Biochemist: The target is a phage-derived Gp49-like protein from Bacteroidota: MKREIIAYKGYFKEFFENLDAGTQDKILYVLMLLQTQDRIPLKFMRLIEEGLYELRIEYQSNIYRIFFCFDEGRIVILFNGFQKKTEKHQRKKLIKQRY

The starting nanobody, numbered sequentially along its chain, is: QVQLVESGGGLVQAGGSLTLSCVASGRLNSNFTMGWFRQAPGKEREFVAAIILSLGVTNYADSVKGRFTISRDDAKNTVYLQMNSLKPEETAVYYCAARNNILRLRRPSEADYWGQGTQVTVSS

Structural biologist: Every structure and binding effect here is a computed estimate, presumably reasonable but never measured.

Biochemist: Does predicted binding rise after Ser54Pro and Thr58Leu in the nanobody?

Structural biologist: No, it stays about flat, so the starting design remains the running best. In CDR2, Ser54 hydrogen-bonds to the backbone of target Ile5 and Ala7 and rests against Ile6. Proline only grazes that strand, a loss with no evident cost. Position 58 makes little contact either way.

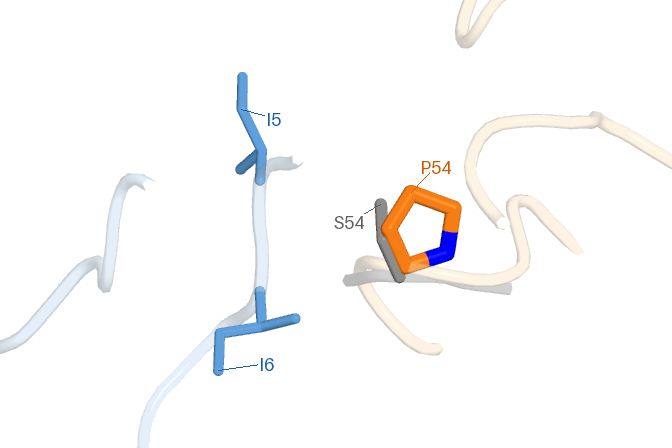
Ser54Pro near target Ile5 and Ile6, with the old side chain gray, the new one orange and target residues blue. Dashes in these pictures mark polar contacts in a single prediction; the text counts only contacts that most of the models share.

Biochemist: Are Ser54His, Ile102Met and Arg104Asp likely to strengthen binding?

Structural biologist: No, they probably weaken it. Histidine loses the strand hydrogen bonds. In CDR3, methionine trades target Gln35 for Ile5. Arg104 bonds to target Gln24 and forms a salt bridge with Asp25, whereas aspartate brings two negative charges together, a plausible penalty.

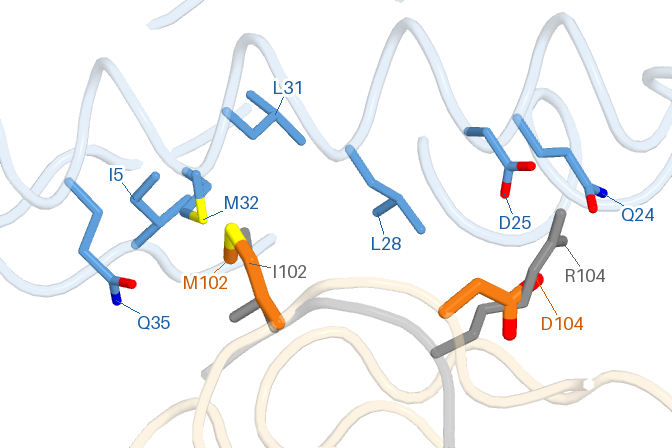
Ile102Met and Arg104Asp with target Ile5, Gln24, Asp25, Leu31, Met32 and Gln35.

Biochemist: Tell me whether the mutant with Leu28Val and Ser54Ala gains or loses affinity.

Structural biologist: It gains predicted affinity and becomes the running best. Alanine lacks serine's hydroxyl but nestles against target Ile5 and keeps the backbone bond to Ala7. New hydrogen bonds link binder Ser30, Asn31 and Ile102 to target Glu4, Arg3 and Gln35, respectively. Binder position 28 makes no lasting contact, though an indirect contribution is possible.

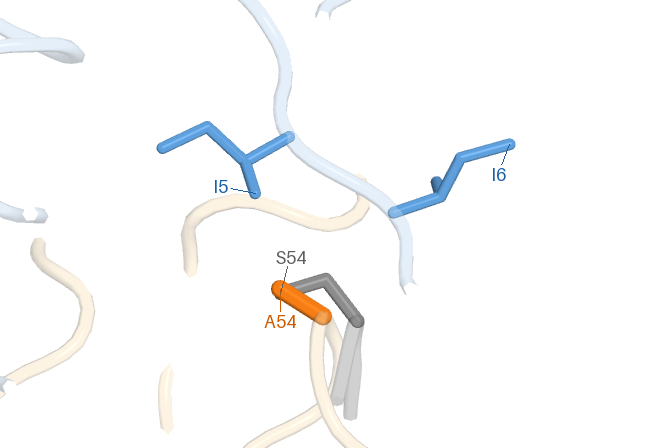
Ser54Ala beside target Ile5 and Ile6.

Biochemist: So if I introduce Leu55Asn and Val57Ile, does binding go down?

Structural biologist: Yes, it is predicted to drop sharply, and no reliable bound arrangement emerges. In the running best, Leu55 lies against target Phe12 and Leu31, and Val57 against Phe16. Polar asparagine may suit this greasy patch poorly, but isoleucine could share the blame.

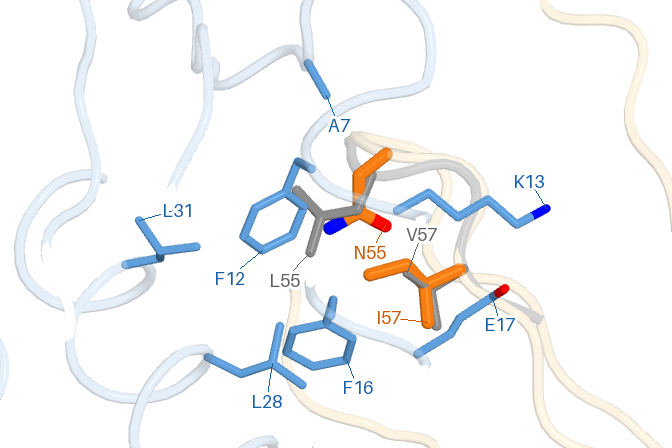
Leu55Asn and Val57Ile with target Phe12, Phe16 and Leu31.

Biochemist: Does modelled binding rise after Val57Leu and Leu103Phe?

Structural biologist: No, it falls steeply. Leucine adds target Lys13 to Phe16, and phenylalanine adds target Tyr29 to Leu28 and Met32. However, the hydrogen bonds to target Arg3 and Gln35 gained earlier disappear. The extra bulk may shift the nanobody out of position.

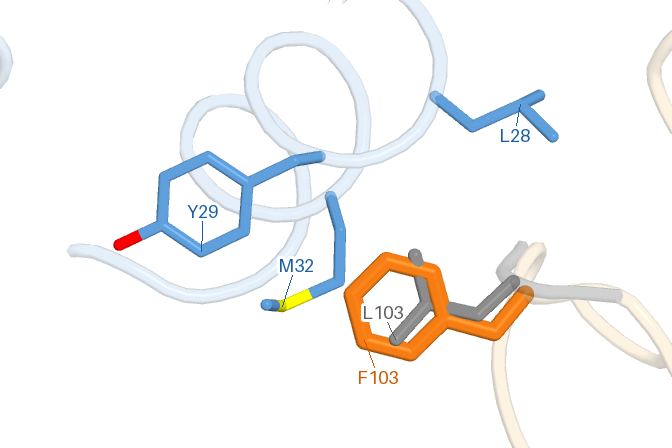
Leu103Phe against target Leu28, Tyr29 and Met32.

Biochemist: Are Asn29Val and Ile102Phe likely to strengthen binding?

Structural biologist: No, they probably weaken it greatly. In CDR1, Asn29 only brushes target Glu4, while valine reaches Met1. Phenylalanine picks up target Ile5 but loses Met32 and the backbone bond to Gln35. CDR1 also loses bonds to target Arg3 and Glu4, so the ring may fit awkwardly.

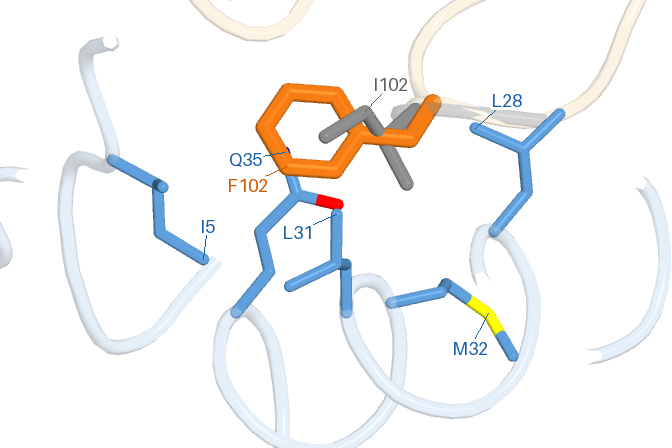
Ile102Phe among target Ile5, Leu31, Met32 and Gln35.

Biochemist: Does the mutant with Ser30Asn and Arg104Pro gain or lose affinity?

Structural biologist: It loses predicted affinity. Ser30 hydrogen-bonds to target Glu4 and the Ile5 backbone, which asparagine merely skims. Proline keeps contact with target Leu28 but drops Gln24 and Asp25. Binder Arg106 takes over the salt bridge, so the loosened CDR1 may matter more.

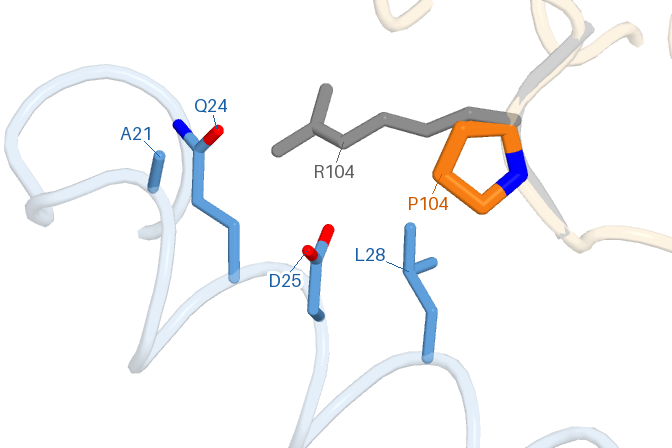
Arg104Pro near target Gln24, Asp25 and Leu28.

Biochemist: If I introduce Gly56Asp and Asn101Thr, does binding go down?

Structural biologist: No, it is predicted to go up, making this the running best. Gly56 hardly reaches target Lys13, whereas aspartate gains packing, a backbone hydrogen bond and a salt bridge there. Threonine has less contact with target Met32 than Asn101 does, so aspartate seems the likelier contributor.

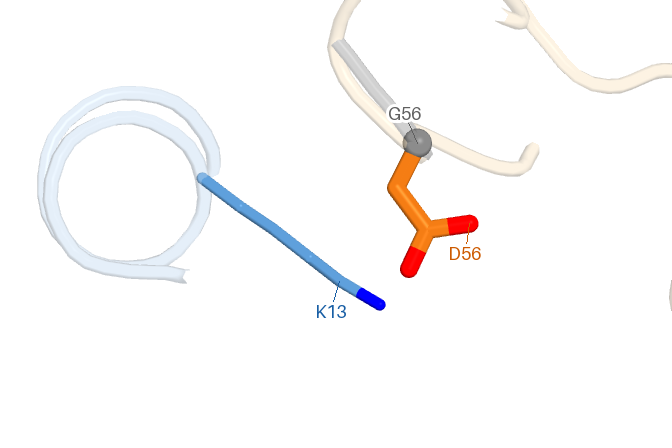
Gly56Asp beside target Lys13.

Biochemist: Does computed binding rise after Asn29Phe, Ile102Thr and Leu103Ile?

Structural biologist: No, it falls a long way. Threonine holds target Gln35 but gives up Ile5, Leu31 and Met32. Isoleucine at 103 loses target Leu28, and phenylalanine finds no steady partner. Reduced hydrophobic burial is a plausible cause, along with lost CDR1 hydrogen bonds.

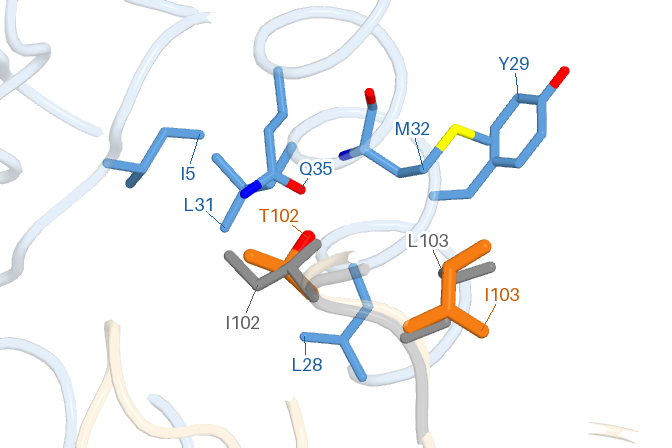
Ile102Thr and Leu103Ile with target Ile5, Leu28, Leu31, Met32 and Gln35.

Biochemist: Are Ile52Val, Arg104Gly and Ser109Glu likely to strengthen binding?

Structural biologist: Yes, likely, and this mutant becomes the running best. Valine and glycine both draw back from target Leu28, arginine's bonds to Gln24 and Asp25 vanish, and position 109 stays clear of the interface. Binder Ser30 loses contacts too. Yet Leu55 gains target Ile5, Val57 gains Phe12, and Thr58 bonds to Glu17. Smaller side chains may let CDR2 settle more snugly.

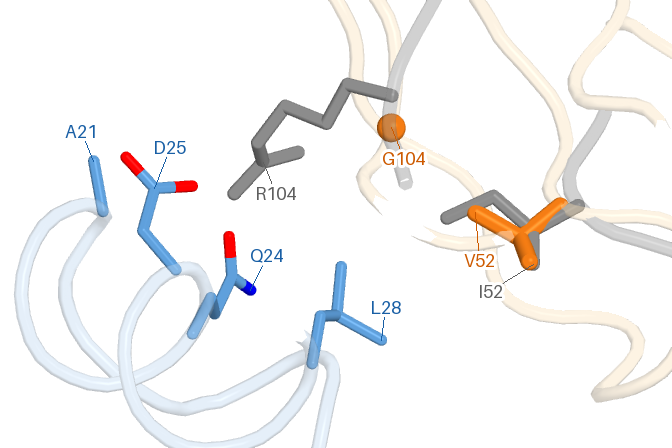
Arg104Gly and Ile52Val near target Gln24, Asp25 and Leu28.

Biochemist: Tell me whether Asp56Asn, Val57Thr and Leu103Lys bring a gain or loss of affinity.

Structural biologist: A predicted loss, which the unchanged contacts don't explain. Asparagine still bonds to target Lys13, threonine meets Phe12, Lys13 and Phe16, and lysine meets Tyr29 and Met32. Putting polar groups against hydrophobic surfaces may be the cost.

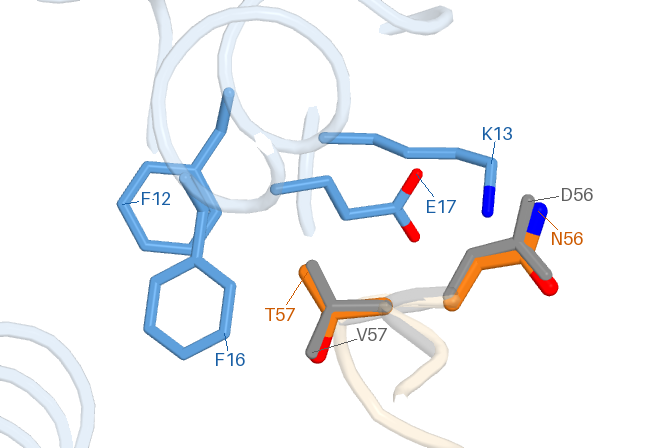
Val57Thr and Asp56Asn with target Phe12, Lys13 and Phe16.

Biochemist: So with Asn31Gln, Asp56Glu and Leu103Ala, does binding go down?

Structural biologist: Yes, the prediction drops. Glutamine keeps target Met1 and Gln35 and adds Glu4 and Ile5, while glutamate preserves the backbone bond to Lys13. But alanine loses target Tyr29, and binder Ala54 and Leu55 leave Ile5. The lost packing may outweigh glutamine's reach.

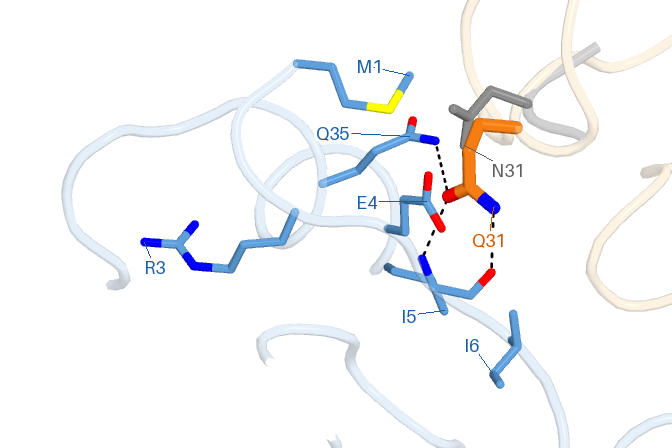
Asn31Gln with target Met1, Glu4, Ile5 and Gln35.

Biochemist: Does predicted binding rise after Thr58Asn, Ile102Thr and Gly104Ala?

Structural biologist: No, it falls. Asparagine keeps only the backbone bond to target Glu17, and alanine just grazes Asp25 and Leu28. Threonine at 102 bonds to target Gln35, which binder Asn31 releases, but again abandons Ile5, Leu31 and Met32, probably a poor trade.

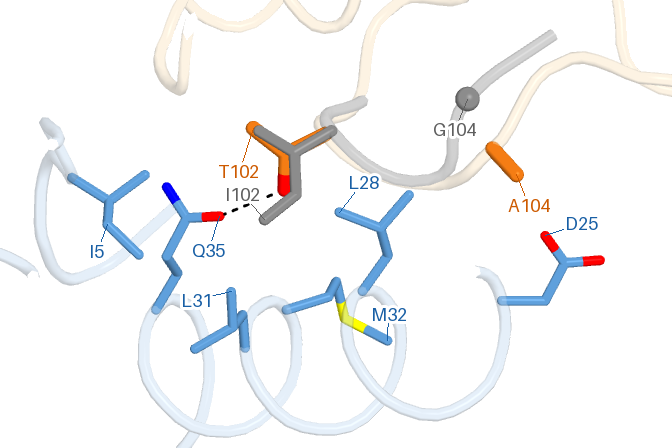
Ile102Thr and Gly104Ala with target Ile5, Asp25, Leu28, Leu31, Met32 and Gln35.

Biochemist: Are Asn31Arg and Asp56Leu likely to strengthen binding?

Structural biologist: No, they probably weaken it severely. Arginine stays against target Met1 but loses the Gln35 hydrogen bond. Leucine keeps the backbone bond to target Lys13 but offers no complementary charge. Binder Ala54, Leu55 and Ile102 all leave target Ile5, suggesting wider disruption.

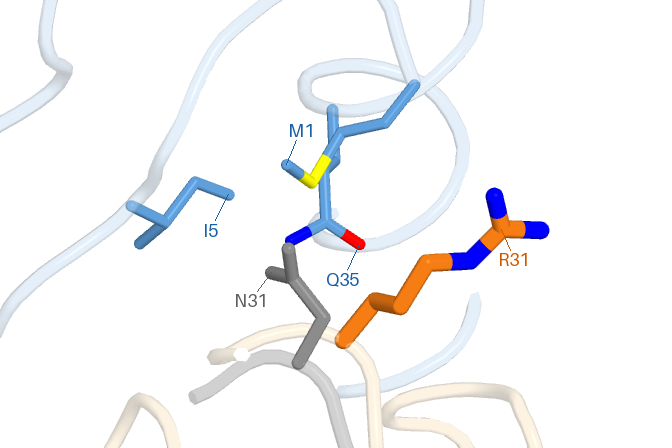
Asn31Arg near target Met1, Ile5 and Gln35.

Biochemist: Does the mutant with Ala54Leu and Ile102Asn gain or lose affinity?

Structural biologist: It loses much of its predicted affinity, and its placement becomes uncertain. Ala54 and Ile102 both touch target Ile5, and Ile102 also covers Leu31 and Met32. Leucine may crowd the strand, while asparagine is a poor match for those nonpolar side chains.

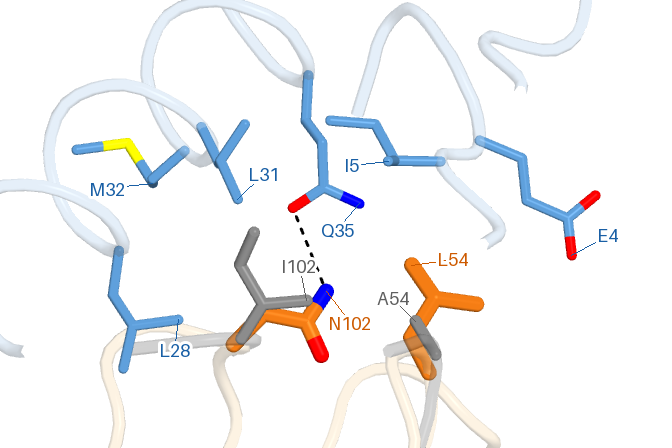
Ile102Asn and Ala54Leu with target Ile5, Leu31 and Met32.

Biochemist: If I introduce Thr58Leu and Ile102Val, does binding go down?

Structural biologist: Yes, the model has it dropping heavily. Valine swaps target Ile5 for Gln35, and leucine loses both bonds to Glu17. Binder Ser30 regains target Glu4, but Leu55 and Val57 shed packing. Thr58Leu appears in the earlier neutral mutant, where threonine has no such bonds to lose, so its cost may depend on context.

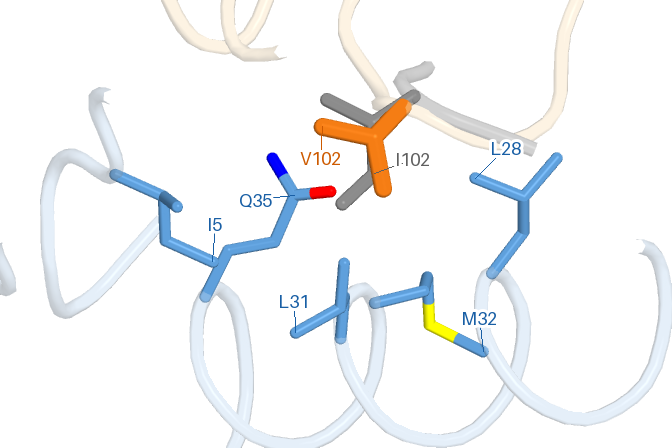
Ile102Val among target Ile5, Leu31, Met32 and Gln35.

Biochemist: Which design is best overall?

Structural biologist: The one carrying Leu28Val, Ile52Val, Ser54Ala, Gly56Asp, Asn101Thr, Arg104Gly and Ser109Glu. It has a confidently modelled interface and is predicted to bind far better than the start: QVQLVESGGGLVQAGGSLTLSCVASGRVNSNFTMGWFRQAPGKEREFVAAIVLALDVTNYADSVKGRFTISRDDAKNTVYLQMNSLKPEETAVYYCAARNTILGLRRPEEADYWGQGTQVTVSS

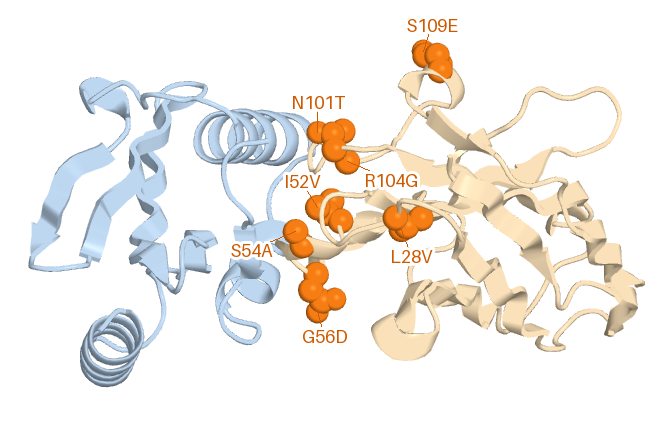
The whole final complex, with the target pale blue, the binder pale orange and side chains that differ from the start as orange spheres.

Biochemist: What does this target want from a binder?

Structural biologist: No substitution appears alone, so individual preferences are inferences. The predictions favor a closely fitted hydrophobic core. Binder Ala54 and Leu55 cover target Ile5, Leu55 and Val57 cover Phe12, and Val57 adds Phe16. Ile102 spans target Ile5, Leu31 and Met32, and Leu103 meets Tyr29 and Met32.

Around that core, they favor polar partners: binder Asn31 for target Gln35, Asp56 for Lys13, Thr58 for Glu17, Asn59 for Gln24, and Arg106 for Gln24 and Asp25. Glycine at 104 may leave useful room.

They disfavor bulk at 54, aromatic rings at 102 or 103, polar residues in the core, and negative charge facing target Asp25. Above all, every mutant that replaces Ile102 is predicted to bind more weakly.